The target is a putative survivin from hard ticks (Ixodidae), possibly a single domain of the protein.

Target sequence: MASEAPAKASTATLALSEIPSNLSQLSVLTLRTDMGMCRESNRLTSFARWPFQENCACTPAKMAQAGFYHCPIDNEPDLARCYVCFKELTGWEPDDDPVKEHARSMDCAFVQLRKTEADMTAREFLLLENARHRNRATKLKTVFDAMVEEKRRLVARAIAARRRKR

Starting minibinder: MEIIDEDVVEELEEMIEDNIEILEEFANNKEEEKKVKIFKKELQKMLKKIVKYFKKNNLSNPEFKDEMFYVSNFIDDFQIFLVL

This is the structural model for those sequences.
């Protein structure tokens, strides 16, 4: 009940939209850290430096089972991201249930399937990979379009600055 | 024990076609269109080999996921290649 506010306030815009254009390749390279996260064992490994290792509801095992991998950045050491929908959550507390927190993403194919990897059929695994690839492509396109728009803005400012010198 | 059947092969083919369609939609110029055409050819070659391999070997569910890991990484790398 009370923990919802930090999660809401913390849906980070790490994002891709806040990264300056000269760091655009860095944002794309950050998306490379999601490679291999379709496998729960790789997600589990990503939580090696996770703050909540034991005696809590959000252990690495529970986080990985819920579809999250650990993707910390400066000032957000508990940032976790779903490998399918890329929802990012931070502000985790020990009694937060990662399945319940993730279920708020009602459009996420992983949430809708309601299975851990071990319980997925081959067909279900492919359905999730298809959804993941689609979501990832859309996110990459959004980053690229933002980079192009920022470049246009910088050119316009440079032109305006030339006019003001006189 | 799960054996790879026609439903899984059909789903794999659909996943590959969906990825190609999305990337064709994102291509904004002739150079990017050329990259997508090359990717399409390579992915179709990969699919042909993978389907043949799966039918021959009656892969278990974990073995299937291990093999699909490499396909997924190939698609992920191309998505980055297209943007860069």
């Amino acid at each position: 009940m009370a923990s919802e506010a930090p999660a809401k306030a913390s849906t980070a815009t790490l994002a891709l939209s806040e990264i300056p254009s000269n760091l655009s390749q860095l944002s794309v390279l950050t998306l490379r850290t999601d490679m291999g996260m379709c496998r729960e064992s790789n997600r589990l490994t990503s939580f090696a430096r996770w703050p909540f290792q034991e005696n809590c509801a959000c252990t690495p095992a529970k986080m990985a089972q819920a579809g999250f991998y650990h993707c910390p950045i400066d000032n957000e050491p508990d940032l976790a991201r779903c490998y399918v929908c890329f929802k990012e959550l931070t502000g985790w507390e020990p009694d937060d249930d990662p399945v319940k927190e993730h279920a708020r993403s009602m459009d996420c194919a992983f949430v809708q399937l309601r299975k851990t990897e071990a319980d997925m059929t081959a067909r279900e695994f492919l359905l999730l990979e298809n959804a993941r690839h689609r979501n990832r492509a859309t996110k990459l396109k959004t980053v690229f379009d933002a980079m192009v728009e920022e470049k246009r803005r910088l050119v316009a400012r440079a032109i305006a600055a030339r006019r003001r010198k006189r | 024990m799960e054996i790879i059947d026609e439903d899984v092969v059909e789903e794999l083919e659909e996943m590959i076609e969906d990825n190609i369609e999305i990337l064709e939609e994102f291509a904004n110029n002739k150079e990017e269109e050329k990259k997508v055409k090359i990717f399409k050819k390579e992915l179709q070659k990969m699919l042909k080999k993978i389907v043949k391999y799966f039918k021959k070997n009656n892969l278990s569910n974990p073995e299937f996921k291990d093999e699909m890991f490499y396909v997924s990484n190939f698609i992920d790398d191309f998505q980055i290649f297209l943007v860069l």

Every structure and outcome here is computed, and none rests on a binding measurement.

## Mutant 1

Met15Asn+Phe26Gln+Ser72Glu is computed to be strongly unfavorable. No reliable complex emerges, so only the old contacts can guide us. The binder's Met15 lies against target Leu126, Glu129 and Asn130, and its Phe26 against Ala137, Thr138 and Lys141. The changes probably strip away hydrophobic cover while bringing an acid up to target Glu129, Ser72's hydrogen-bond partner.

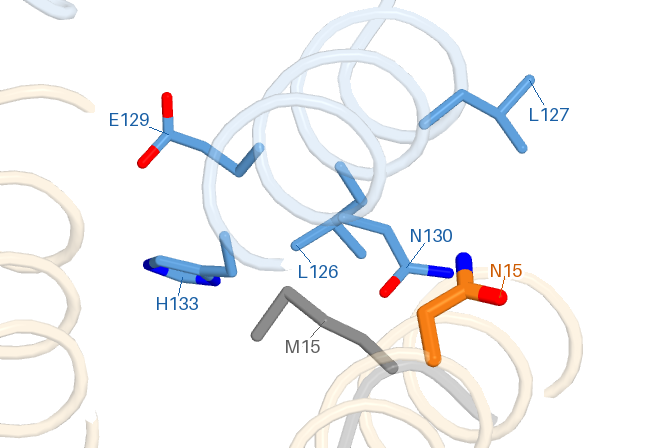
Met15Asn overlaid on the starting pose near target Leu126, Glu129 and Asn130, with the old side chain gray, the new one orange and target residues blue. These views use one predicted model apiece and draw its polar contacts as dashes; some don't hold up in repeat predictions, and the text doesn't count them.

## Mutant 2

With Asn19Tyr+Asn61Gln+Phe69Asn, predicted binding is reduced. Tyr19 still meets target His133, but Gln61 loses the hydrogen bond to the target's Met120 backbone. Position 69 trades target Gly36 for Cys38 and Arg39, where a small polar group may cover the loop less well.

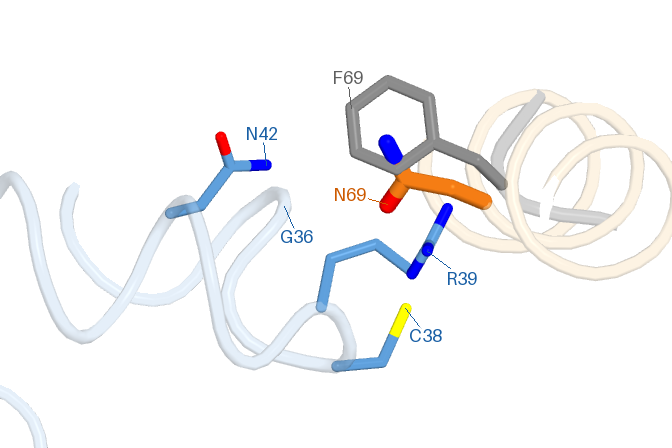
Phe69Asn beside target Gly36, Cys38 and Arg39.

## Mutant 3

The modelled interface improves with Asn19Gln+Asp76Ala+Ile80Asp, which becomes the current lead. In effect, an acid moves one turn along the binder's third helix. Ala76 gives up salt bridges to target Arg132 and Arg136 and rests against Arg32 and Met35, while Asp80 pairs with Arg32 and Arg136, which isoleucine merely touched. Gln19 stays on target His133. The acid may be better placed, though no change is tested alone.

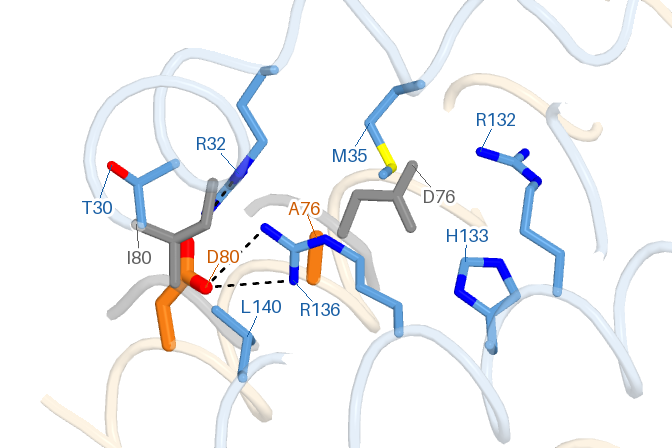
Asp76Ala+Ile80Asp among target Arg32, Met35, Arg132 and Arg136.

## Mutant 4

Glu11Arg+Phe64Tyr+Asp77Glu sharply reduces predicted binding, leaving no trustworthy model of the complex. Arg11 would put a positive charge beside target Arg123, and Tyr64 would add a hydroxyl where phenylalanine meets target Ala122 and Leu126. Glu77 lengthens the acid that pairs with target Arg32. Any of these could contribute.

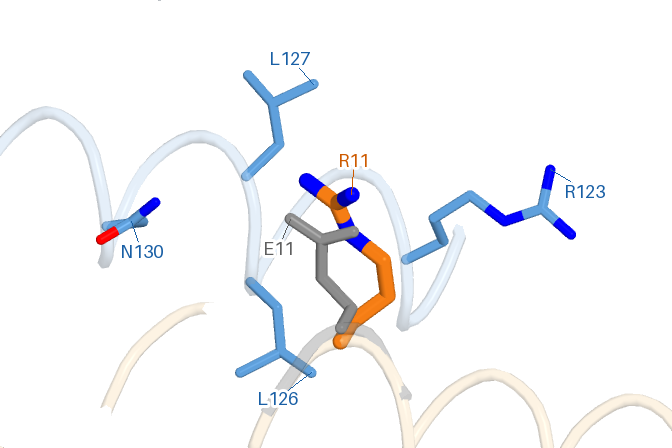
Glu11Arg near target Arg123, Leu126 and Leu127.

## Mutant 5

Under Lys65Phe+Asp77Met+Asp80Ala, the modelled interface deteriorates badly. Phe65 keeps lysine's target neighbors, Arg39, Glu117 and Phe125, but cannot hydrogen-bond to the Glu117 and Met120 backbones. Met77 and Ala80 abandon the salt bridges to target Arg32 and Arg136 and make only glancing contact, so polar pairings seem to be lost without compensation.

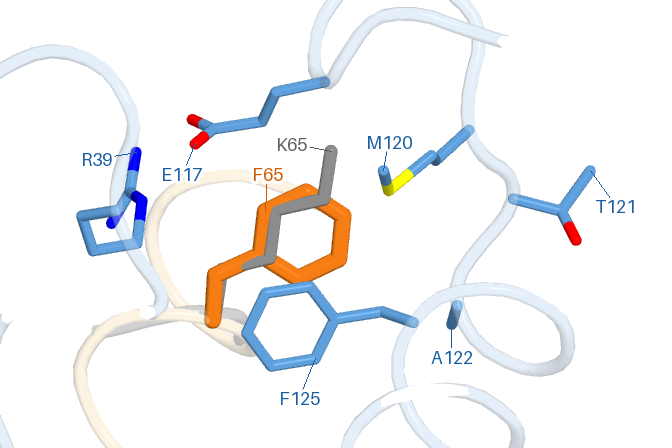
Lys65Phe with target Arg39, Glu117, Met120 and Phe125.

## Mutant 6

Predicted binding is essentially unchanged by Lys65Trp+Asp80Trp+Val83Tyr, and the current lead stays. Trp65 retains only target Phe125, and the binder's Asp66 loses its salt bridge to Arg39. Trp80 also forfeits salt bridges but reaches target Leu29, Leu140 and Phe144, with Tyr83 against Lys141 and Phe144. Burying this hydrophobic patch plausibly offsets the losses.

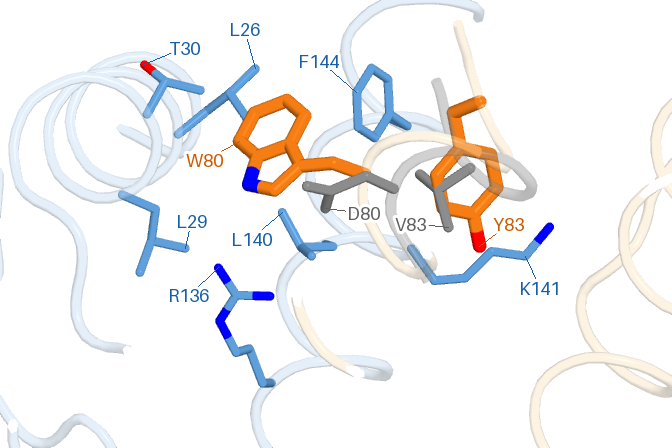
Asp80Trp+Val83Tyr near target Leu29, Leu140, Lys141 and Phe144.

## Mutant 7

Glu11Thr+Lys65His+Asp80Thr is computed to be unfavorable. Each new residue finds a hydrogen bond on the target: Thr11 to Arg123, His65 to Glu117 and Thr80 to Arg136. These neutral groups may be poor substitutes for charged ones, and threonine at 80 offers neither aspartate's salt bridges nor tryptophan's reach.

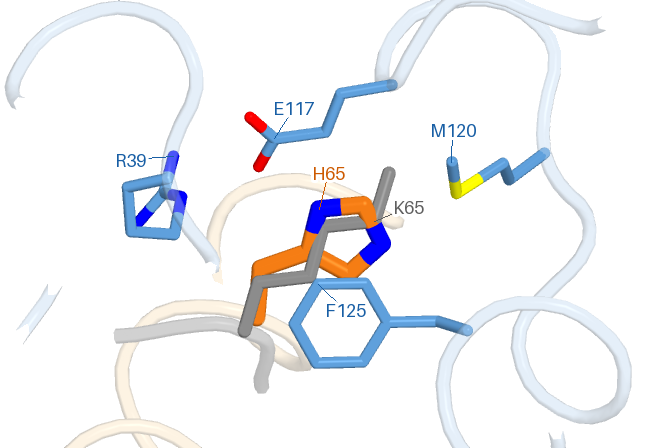
Lys65His beside target Arg39, Glu117 and Phe125.

## Mutant 8

For Val8Pro+Glu11Leu+Glu14Arg, the predicted loss of binding is large. Pro8 leaves target Ala122 and may distort the binder's first helix, since proline lacks a backbone hydrogen-bond donor. Leu11 keeps target Arg123 and Leu126 but drops Leu127. Arg14 finds no lasting partner, where glutamate only brushed target Asn130.

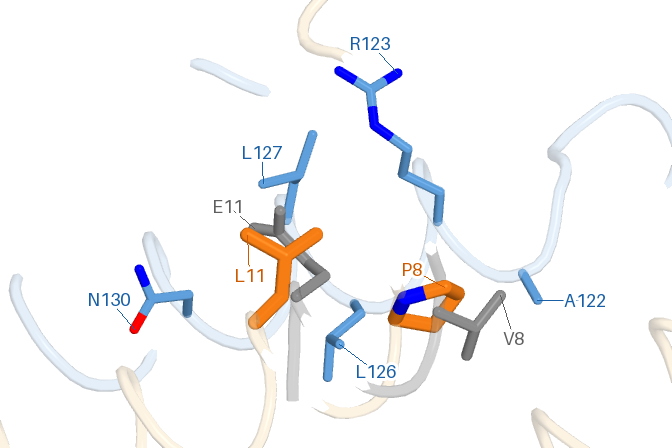
Val8Pro+Glu11Leu near target Ala122, Arg123, Leu126 and Leu127.

## Mutant 9

The modelled interface deteriorates markedly with Glu11Tyr+Ile75Tyr+Gln79Ile. Tyr11 loses touch with target Arg123, while Tyr75 stays on His133. The clearest casualty is Gln79, whose amide hydrogen-bonds to the target's His133 backbone and to Arg136. An isoleucine side chain cannot do this, and it hardly reaches the surface.

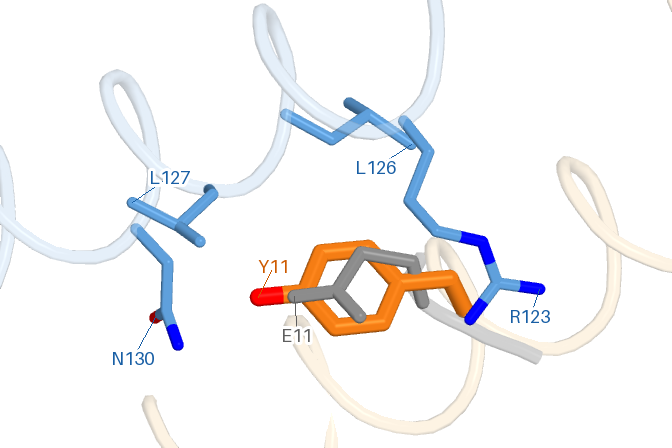
Glu11Tyr with target Arg123, Leu126 and Leu127.

## Mutant 10

Glu11Ile+Phe64Met+Ile75Val also comes out as strongly unfavorable in the computation. Ile11 and Val75 keep their target neighbors, whereas Met64 holds Ala122 but loses Leu126. These modest shifts do not fully explain so large a drop. Still, every mutant replacing Glu11 has fared worse, suggesting that an acid suits the vicinity of target Arg123.

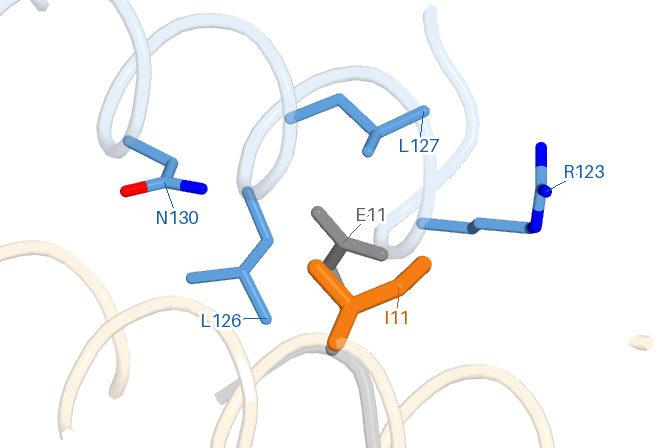
Glu11Ile against target Arg123, Leu126 and Leu127.

## Mutant 11

Predicted binding falls steeply with Glu14Arg+Met15Glu+Phe64His, and the binder cannot be placed with any certainty. Glu15 would bring a like charge to target Glu129, and His64 a polar ring to Ala122 and Leu126. Arg14 alters a marginal position, so the lost hydrophobic side chains are the likelier cause.

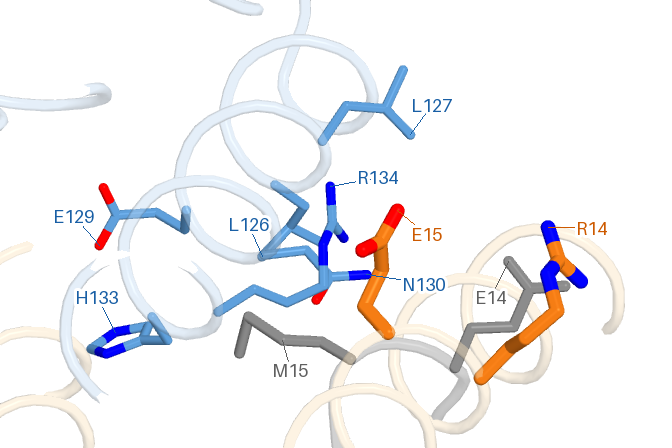
Glu14Arg+Met15Glu overlaid on the current lead's pose, near target Glu129, Asn130 and Arg134.

## Mutant 12

Asn61Leu+Phe69Ile+Asn73His is computed to be favorable and takes over as the current lead. Leu61 exchanges the hydrogen bond to the target's Met120 backbone for nonpolar contact with Ala122. Ile69 shifts from target Met35 and Gly36 to Gly36 and Cys38, while His73 keeps Met35 and adds hydrogen bonding to Arg32. The binder's Lys65 now forms a salt bridge with target Glu117, although it sits close to the like-charged Arg39.

A closer fit along the target's loop may underlie the gain, but the credit belongs to the set. The binder's Glu2 loses target Thr121 and Ala122, as in mutants 7, 8 and 10, so those contacts look dispensable.

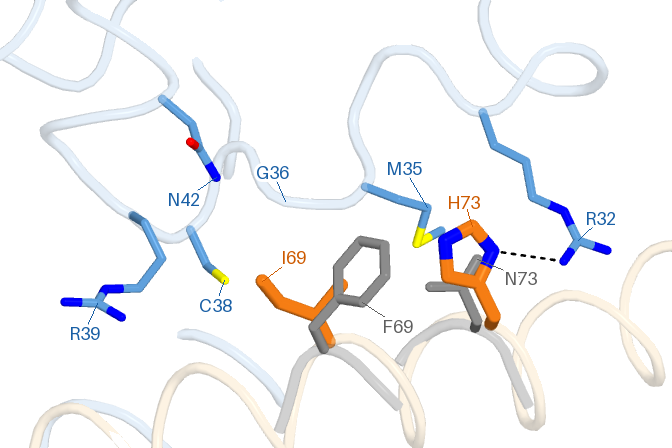
Phe69Ile+Asn73His along target Arg32, Met35, Gly36 and Cys38.

## Mutant 13

Met15Phe+Asp18Glu+Phe26Leu leaves predicted binding about level, and is not carried forward. Phe15 extends methionine's footprint to target Leu126 and His133. Glu18 keeps the salt bridge to target Arg134 but not the hydrogen bond to Asn130, and Leu26 keeps Lys141 but not Ala137. Gains and losses appear to cancel.

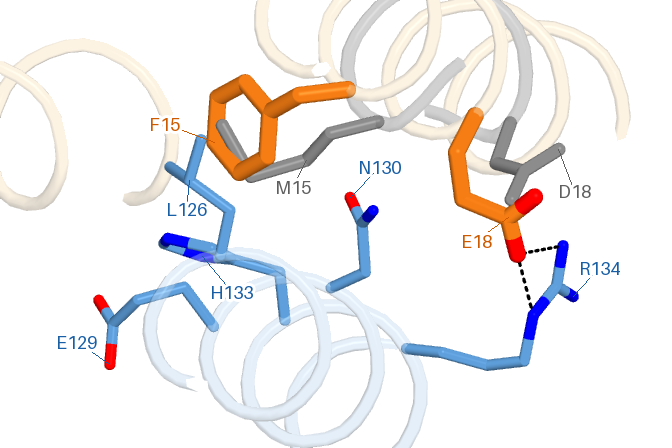
Met15Phe+Asp18Glu near target Leu126, Asn130, His133 and Arg134.

## Mutant 14

With Ile22Met+Ser72Tyr+Gln79Arg, the modelled interface deteriorates substantially. Met22 preserves contact with target Arg134. Ser72's small hydroxyl hydrogen-bonds to target Glu129, Arg132 and His133, whereas Tyr72 merely leans on Glu129 and His133. Arg79 keeps the bond to the target's His133 backbone but loses the one to Arg136, which probably repels it.

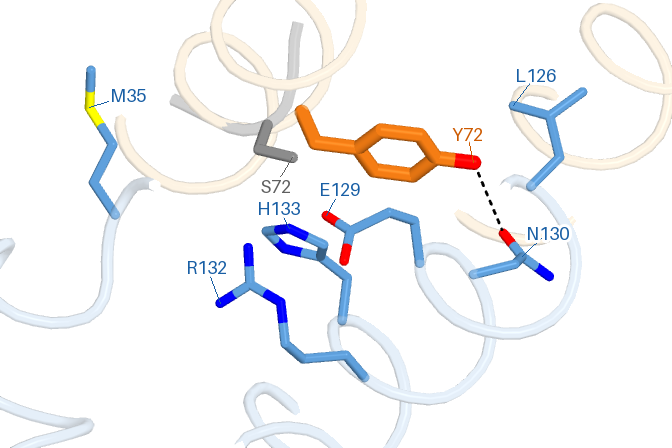
Ser72Tyr among target Glu129, Arg132 and His133.

## Mutant 15

Ser72Lys+Gln79Lys+Leu84Arg is computed to be highly unfavorable. Lys72 gains a salt bridge to target Glu129 and a hydrogen bond to the Met35 backbone, but brings its charge close to Arg132. Lys79 loses glutamine's hydrogen bonds, Arg84 leaves target Phe144, and the binder's Asp80 no longer pairs with Arg136. Added positive charge seems ill suited to this arginine-rich surface.

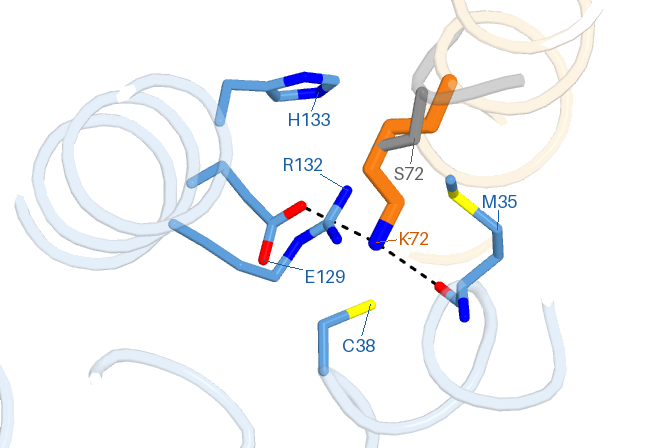
Ser72Lys near target Met35, Glu129 and Arg132.

## What the target wants

The best design overall is mutant 12, which carries Asn19Gln+Asn61Leu+Phe69Ile+Asn73His+Asp76Ala+Ile80Asp and is predicted to bind better than the starting minibinder.

Final sequence: MEIIDEDVVEELEEMIEDQIEILEEFANNKEEEKKVKIFKKELQKMLKKIVKYFKKNNLSLPEFKDEMIYVSHFIADFQDFLVL

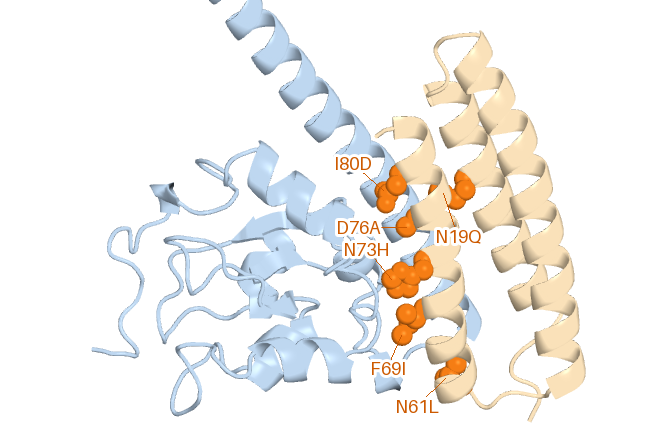
The final complex, with the target pale blue, the binder pale orange and side chains that differ from the start as orange spheres.

The binder's first and third helices carry the interface. Because the changes came in sets, preferences at individual positions are inferences.

The predictions favor acids facing the target's arginines: Glu11 at Arg123, Asp18 at Arg134, Asp66 at Arg39, Asp77 at Arg32, and Asp80 between Arg32 and Arg136. Tryptophan is a possible alternative at 80, reaching a neighboring hydrophobic patch.

They also favor nonpolar side chains at binder positions 61 and 64, around target Ala122 and Leu126, with phenylalanine preferred at 64. Methionine or phenylalanine suits 15, isoleucine suits 69 on the target's loop, and hydrophobic residues at 26, 83 and 84 cover the stretch from target Ala137 to Phe144. Among the binder's polar residues, the models support a small Ser72 and a neutral Gln79 for their hydrogen bonds, with His73 toward target Arg32.

The predictions argue against new positive charges beside the target's arginines, polar replacements at binder positions 15 and 64, larger side chains at 72, proline in the first helix, and giving up a salt bridge without gaining hydrophobic contact in return.